# Designing a nanobody against an ATP-dependent DNA ligase family protein

A methionine projects from a helix of the target, and the starting nanobody gathers leucines, an alanine and an isoleucine around it. The target is an ATP-dependent DNA ligase family profile domain-containing protein from Alphaproteobacteria, or possibly one domain of it.

Target sequence: MRGRKKPHGTENFILFDVVYQDGTRSSRRRIPSTHVGGLDGDKAVAALIEEQDRKIAEMSGVRRSPVKTFVRSSGQ

Starting nanobody: QLQLVESGGGLVQAGGSMRLSCAASGTITDYLMGWHRQAPGKQRELVAKIEGGSTKYDDSVKGRFTISRDNTKNTVYLQMNSLKVEDTAVYYCAALDLYDLTNIYWGQGTQVTVSS

The two are predicted to dock like this:
Amino acid sequence: MRGRKKPHGTENFILFDVVYQDGTRSSRRRIPSTHVGGLDGDKAVAALIEEQDRKIAEMSGVRRSPVKTFVRSSGQ
Amino acid sequence: QLQLVESGGGLVQAGGSMRLSCAASGTITDYLMGWHRQAPGKQRELVAKIEGGSTKYDDSVKGRFTISRDNTKNTVYLQMNSLKVEDTAVYYCAALDLYDLTNIYWGQGTQVTVSS
Repeated sequence: MRGRKKPHGTENFILFDVVYQDGTRSSRRRIPSTHVGGLDGDKAVAALIEEQDRKIAEMSGVRRSPVKTFVRSSGQ
Repeated sequence: QLQLVESGGGLVQAGGSMRLSCAASGTITDYLMGWHRQAPGKQRELVAKIEGGSTKYDDSVKGRFTISRDNTKNTVYLQMNSLKVEDTAVYYCAALDLYDLTNIYWGQGTQVTVSS
């Protein structure tokens, strides 16, 4: 059975794998496609990842170290 | 846009119990749900969270409070036992959409007052 997707309005997402400066990882992070591919696209994606991490920290108490790098997840 | 409404707060004697409820306007299955509290003059702090079947608690409430949810009723609960005066706070239900991680939705809060 294929994995289930949950659409939100009409947004499309691109998935990223994230590596943090402490060596930990986060896989298949959903980034709206509107933030990907422009002149400042990598900066926009990095900023959104870090904002998502702040939301996670606020909700869960689990804080990430700064983002080191990120790449599109395989299979897209 | 998910709406959250807390209920069940009020006045209780120390050593007593109280159950808070959080009714959501839609499906909560794919959300990280949590209870936070804010005492007067303090920052809002996480009390308990539930994600799928996994729960986690602040050390100050561990063993006394239990978070649970009923996905068929779109409701999250906080069972609070052995209440202490220091548990006095406004309690907020919160939800983070695990699909896109962009927004935290908050309820209006419910006052819990523990008298000695």

Numbering runs sequentially along each chain and follows no antibody scheme. The methionine is target Met59, which shares its helix with Gln52, Lys55, Ile56, Glu58 and Ser60. The binder's CDR3 lies along this helix and reaches target Phe13 and Arg30 on the strands. All structures and binding effects here are computed by a model, and none is measured.

Step 1. The replacements are G52F and S54D in CDR2 and L98M in CDR3. Binder Gly52 and Ser54 have no consistent contact, and Leu98 only grazes target Arg30. The variant is predicted to bind more avidly than the starting design, and all three are kept. None of the new residues settles against the target, but binder Tyr99 and Thr102 gain backbone hydrogen bonds to target Arg30 and Lys55, respectively. The benefit may be indirect, through loop conformation.

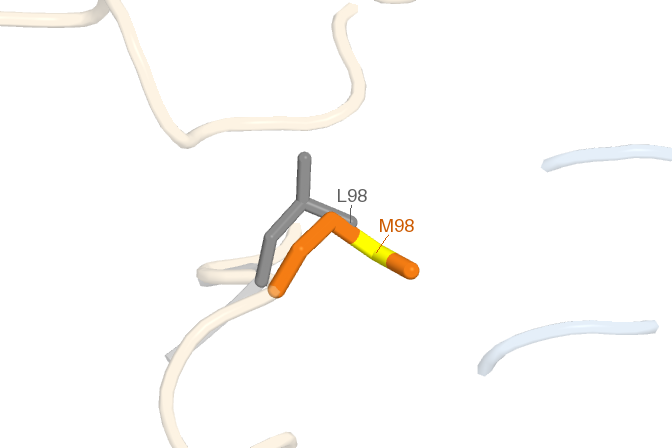
The L98M replacement, with the old side chain gray and the new one orange; target residues, blue in these close-ups, are too distant to appear here. The close-ups each come from a single predicted structure, whose polar contacts are dashed; some don't hold up in repeat predictions, and the text doesn't count them.

Step 2. Y31E comes with L101Y. Binder Tyr31 brushes target Lys6, while Leu101 rests against target Arg29, Gln52 and Ile56. The variant is expected to show far weaker binding than the best design so far, and it is dropped. The model cannot place it reliably. A tyrosine may be too bulky for the leucine's place, though the new glutamate could also be responsible.

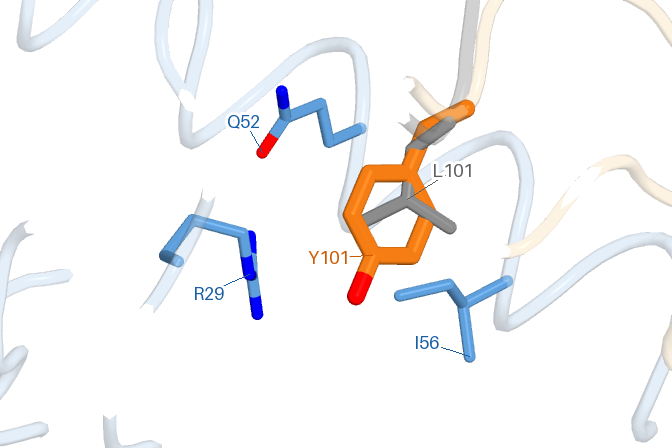
L101Y with target Arg29, Gln52 and Ile56.

Step 3. G34Y and K56T alter two light contacts, Gly34 with target Met59 and Lys56 with target Ser60, Gly61 and Val62. The prediction is a probable impairment, so neither is kept. No dependable pose emerges. One possibility is that a ring in place of glycine crowds the methionine.

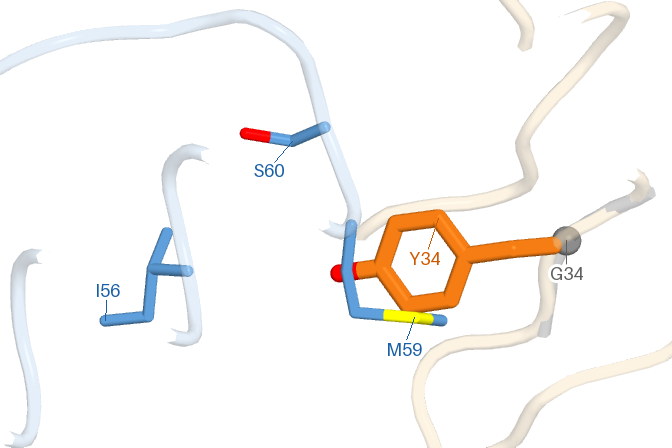
G34Y laid onto the earlier pose, with target Ile56, Met59 and Ser60.

Step 4. T102S removes a methyl group from a CDR3 residue that makes a backbone hydrogen bond to target Lys55. Per the model, it probably enhances recognition of the target, and it is carried forward. Ser102 keeps the bond, and binder Leu101 gains its own backbone bond to the same lysine. Losing the beta branch may let the loop sit more comfortably against the helix.

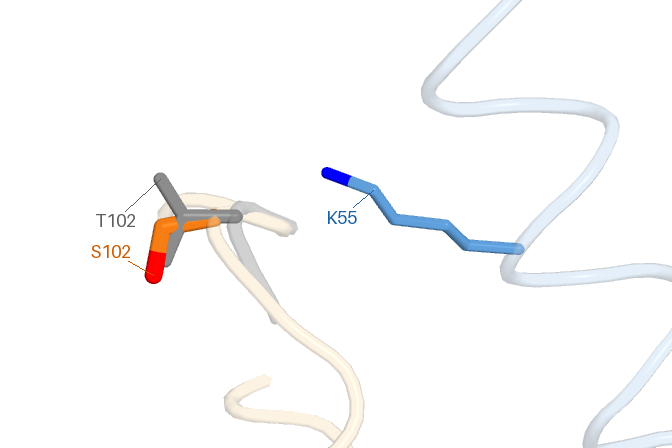
T102S with target Lys55.

Step 5. T29I in CDR1 accompanies K56Y in CDR2. Binder Thr29 has no regular partner, and Lys56 still skims target Ser60 through Val62. This variant is predicted to bind more avidly than the best design so far, and takes its place. The pose shifts, with Tyr56 against target Val62 and Ile29 just reaching target Arg30. Binder Asp30 now meets target Phe13 and forms a salt bridge with Arg30, and binder Leu32 gains target Ile56. In exchange, binder Leu46 and Leu96 leave target Met59, and Tyr99 stops packing against target Arg30. The gain seems to come from the new seating as a whole.

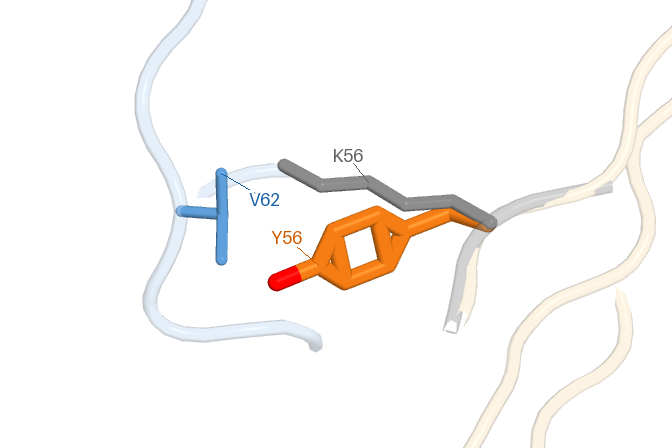
K56Y with target Val62, the old binder laid onto the new pose.

Step 6. F52G and M98L restore two starting residues. In the current pose, Phe52 lies against target Arg28 and Arg30, and Met98 holds target Gln52 through packing and a backbone hydrogen bond. Binding is expected to be much weaker, so both reversions are discarded. The variant has no convincing placement. Aromatic rings pack well against arginine side chains, so losing the ring is a plausible cause, although Leu98 may contribute.

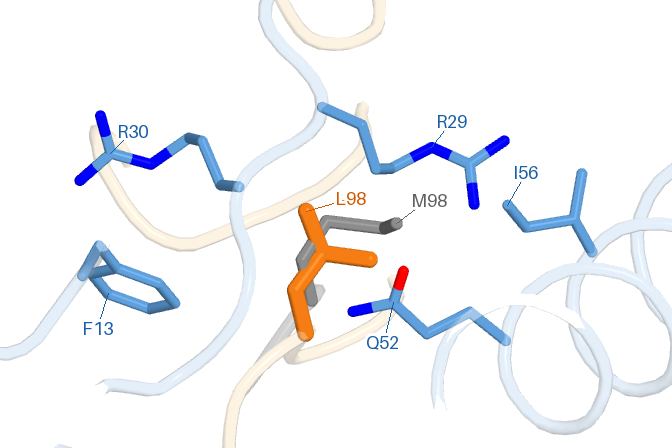
M98L with target Phe13, Arg29, Arg30, Gln52 and Ile56.

Step 7. F52M replaces the same ring on target Arg28 and Arg30, and N103G removes a side chain from a residue that hardly reaches target Lys55. The model predicts a large impairment, and the pair is set aside. No trustworthy pose is found. Methionine may be a poor substitute for a flat ring, or glycine may loosen CDR3.

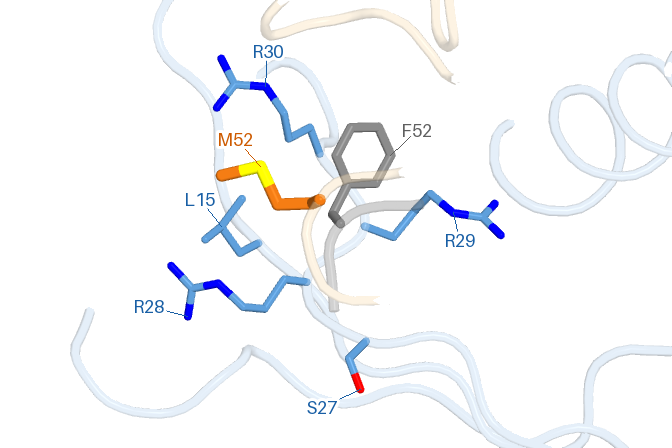
F52M with target Leu15, Ser27, Arg28, Arg29 and Arg30.

Step 8. L101K changes a leucine that lies against target Glu51, Gln52 and Lys55, with a backbone hydrogen bond to the last. Per the model, it probably impairs recognition severely, and the leucine stays. The pose is uncertain, but the effect belongs to this replacement alone. Lysine might have paired with target Glu51, yet poorer nonpolar packing and a positive charge beside target Lys55 appear to count for more.

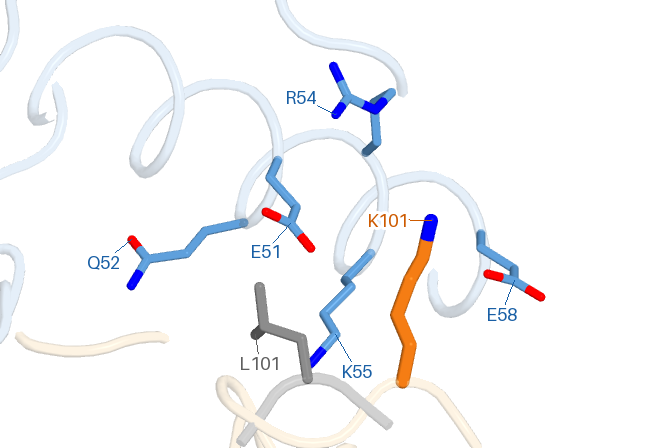
L101K with target Glu51, Gln52, Arg54, Lys55 and Glu58.

Step 9. F52G is paired with D54T. Phe52 covers target Arg28 and Arg30, while Asp54 sits against target Ser26 and Ser27 and hydrogen bonds to the latter's backbone. The variant is predicted to bind far less avidly and is not retained. Neither new residue holds a contact, and the binder moves. Its Leu96 and Tyr99 recover their earlier packing, and its Arg44 pairs with target Glu58, but Asp30 loses target Phe13 and Arg30. This suggests that CDR2 supports the pose in which CDR1 engages.

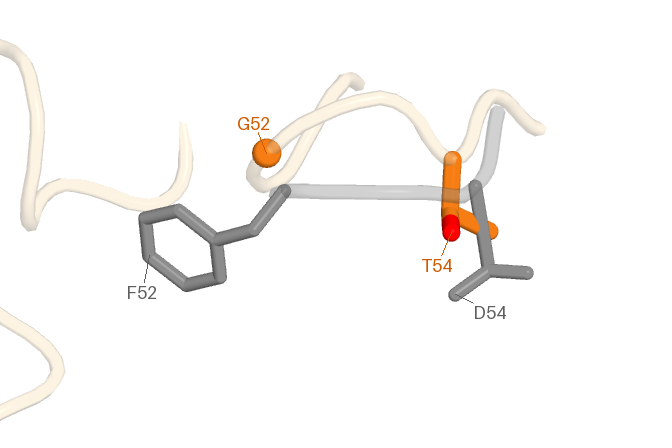
F52G and D54T, the old binder laid onto the new pose, with no target residue near enough to draw.

Step 10. E51W, L96E and I104S come together. Binder Glu51 hydrogen bonds to target Ser26 and pairs with Arg64. Leu96 contacts target Lys55 and Ile56, and Ile104 contacts target Lys55, Glu58 and Met59. The variant is expected to show far weaker binding, so all three are left behind. It cannot be placed with confidence. Removing a salt bridge while making two nonpolar helix contacts polar could explain this, but the effects cannot be separated.

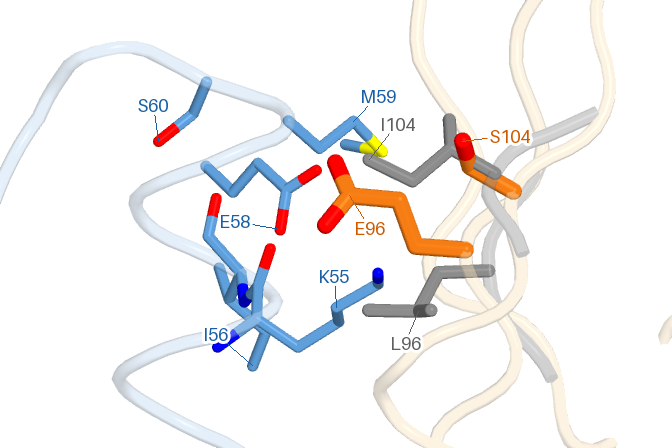
L96E and I104S laid onto the earlier pose, with target Lys55, Ile56, Glu58, Met59 and Ser60.

Step 11. Y31F and L32I change neighbours in CDR1. Tyr31 now has no lasting contact, and Leu32 touches target Ile56 and Met59. The prediction is a probable improvement, and both join the best design so far. Phe31 remains unengaged, Ile32 keeps only target Ile56, and binder Lys49 picks up target Met59. Binder Tyr56 leaves target Val62, and Leu101 loses its backbone bond to target Lys55. These exchanges do not clearly explain the gain.

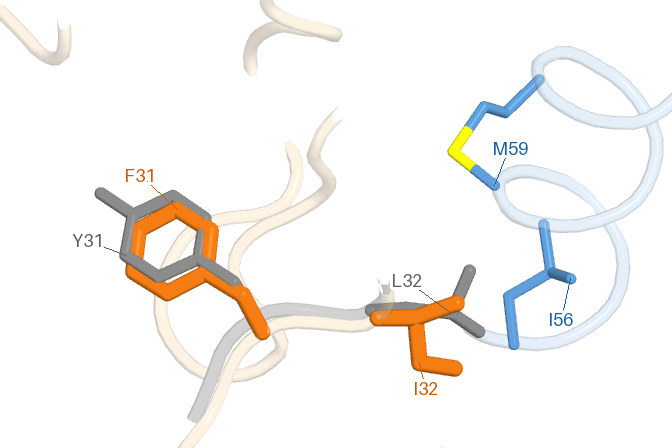
L32I and Y31F with target Ile56 and Met59.

Step 12. F52G and Y56K return two CDR2 positions to their starting residues. Phe52 lies on target Arg28 and Arg30. Tyr56 now hydrogen bonds to the backbone of target Arg25, and both bonds to and rests against target Arg64. Per the model, recognition is probably greatly impaired, so both rings stay. In a shifted pose, Gly52 has no stable contact, Lys56 merely brushes target Ser60 through Val62, and binder Asp30 loses its partners. The rings may together anchor CDR2 on this arginine-rich surface.

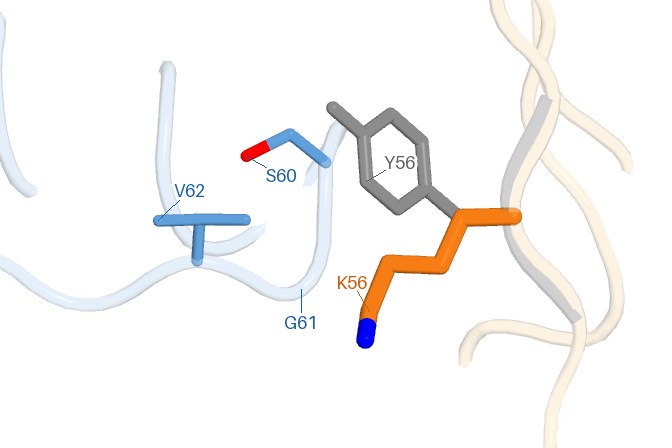
Y56K with target Ser60, Gly61 and Val62, the old binder laid onto the new pose.

Step 13. The replacements are D30G, Y56R and D97S. Binder Asp30 contacts target Phe13 and pairs with Arg30, Tyr56 engages target Arg25 and Arg64, and Asp97 pairs with target Arg4. The variant is predicted to bind much less avidly and is dropped. Gly30 and Ser97 disengage, Arg56 lands on target Val62, and the binder repacks around target Met59 and Ser60. Removing two acids and adding a base probably suits this positive surface poorly.

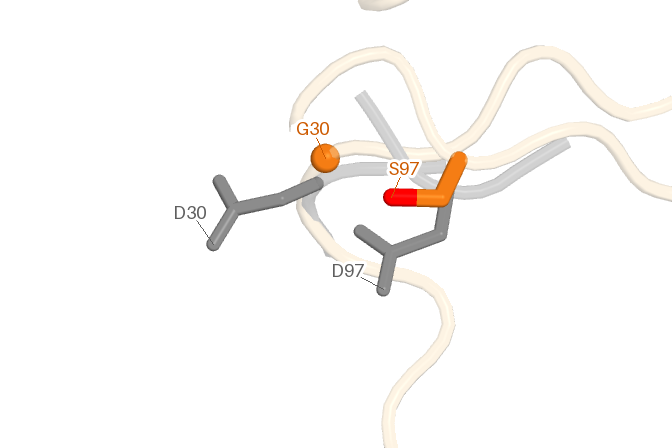
D30G and D97S, the old binder laid onto the new pose, with no target residue close enough to show.

Step 14. D54S, Y56K and Y99E are combined. Asp54 hydrogen bonds to target Ser27, Tyr56 holds target Arg25 and Arg64, and Tyr99 nestles among target Pro7, Phe13 and Pro32. Binding is expected to be far weaker, and none is adopted. The pose shifts, leaving Ser54 without a partner and Lys56 on target Val62. Glu99 makes a salt bridge and a backbone bond to target Arg30, but binder Asp30 loses that arginine. The new ion pair apparently just substitutes for the old one while CDR2 gives up its hydrogen bonds.

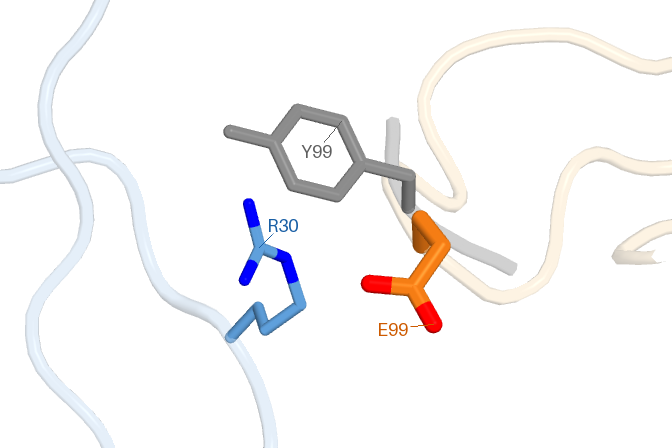
Y99E with target Arg30, the old binder laid onto the new pose.

Step 15. Y99R alone replaces the ring that meets target Pro7, Phe13 and Pro32. The prediction is a probable wash, and Tyr99 remains. Arg99 lies along target Gly9, Thr10 and Phe13 and hydrogen bonds to the Gly9 backbone. Binder Leu101 gains packing with target Lys55, while Met98 loses its backbone bond to target Gln52. Gains and losses seem to balance.

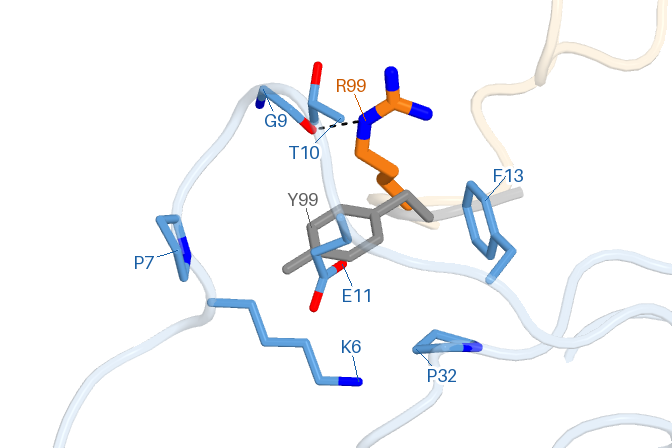
Y99R with target Lys6, Pro7, Gly9, Thr10, Glu11, Phe13 and Pro32.

Step 16. F52G, D54S and S102T are all reversions. Phe52 rests on target Arg28 and Arg30, Asp54 bonds to the backbone and side chain of target Ser27, and Ser102 now only grazes target Lys55. Per the model, they probably impair recognition sharply, and the best design so far stands. There is no reliable pose to inspect. Lost CDR2 contacts are a reasonable explanation, and threonine at 102 is also the less favored residue in step 4.

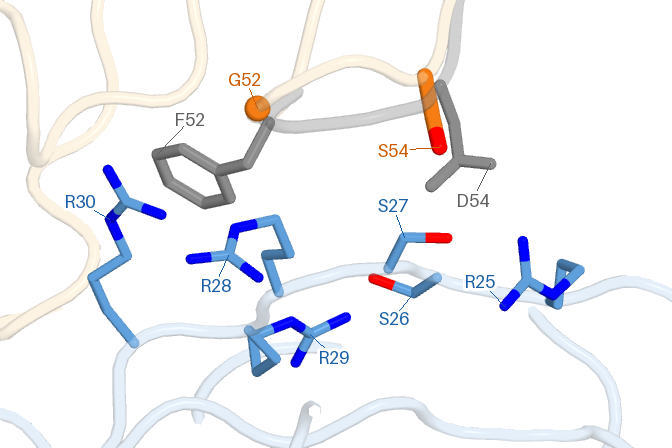
F52G and D54S laid onto the earlier pose, with target Arg25 through Arg30.

Step 17. F52W, D54E and Y56H keep two rings and an acid in CDR2. Phe52 contacts target Arg28 and Arg30, Asp54 target Ser27, and Tyr56 target Arg25 and Arg64. The variant is predicted to bind far less avidly and is not kept. The model settles on no clear pose. Size and hydrogen-bond geometry seem to matter beyond chemical class, at one of these positions at least.

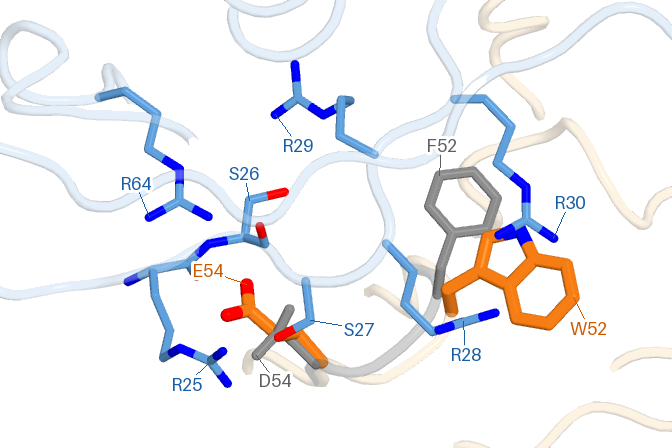
F52W and D54E laid onto the earlier pose, with target Arg25 through Arg30, and Arg64.

The best design overall comes from step 11 and carries T29I, Y31F, L32I, G52F, S54D, K56Y, L98M and T102S. It is predicted to bind far better than the start, through a confidently modelled interface.

Final nanobody: QLQLVESGGGLVQAGGSMRLSCAASGTIIDFIMGWHRQAPGKQRELVAKIEFGDTYYDDSVKGRFTISRDNTKNTVYLQMNSLKVEDTAVYYCAALDMYDLSNIYWGQGTQVTVSS

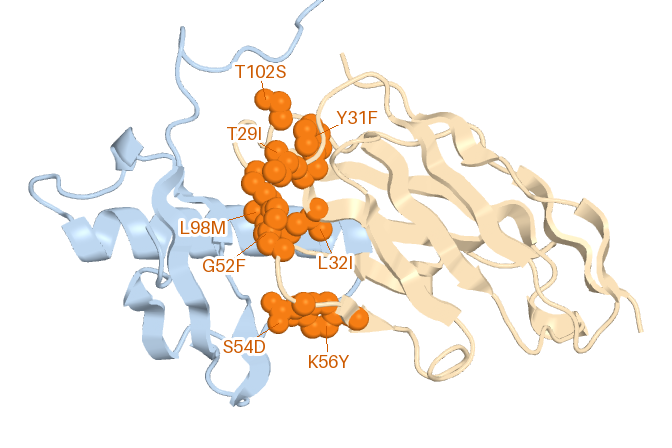
The whole final complex, with the target pale blue, the binder pale orange and the side chains that differ from the start as orange spheres.

The predictions favor a binder that holds both the target's helix and its arginine-rich strands. On the helix, they favor nonpolar side chains at binder Ile32, Leu96, Met98, Leu101 and Ile104, covering the target face from Glu51 to Met59. The cleanest evidence is for leucine over lysine at 101 and serine over threonine at 102.

On the strands and nearby loops, they favor rings and acids. Binder Phe52 lies on target Arg28 and Arg30, Tyr56 engages target Arg25 and Arg64, and Asp54 bonds to target Ser27. Binder Asp30 and Asp97 pair with target Arg30 and Arg4, respectively. These positions only ever change alongside others, so their individual shares are inferred. Binder position 99 accepts either tyrosine or arginine beside target Phe13.

The predictions argue against removing or resizing the CDR2 rings, giving up the acids, placing a positive charge at binder position 56, making the helix contacts polar and, more tentatively, adding bulk at binder positions 34 and 101.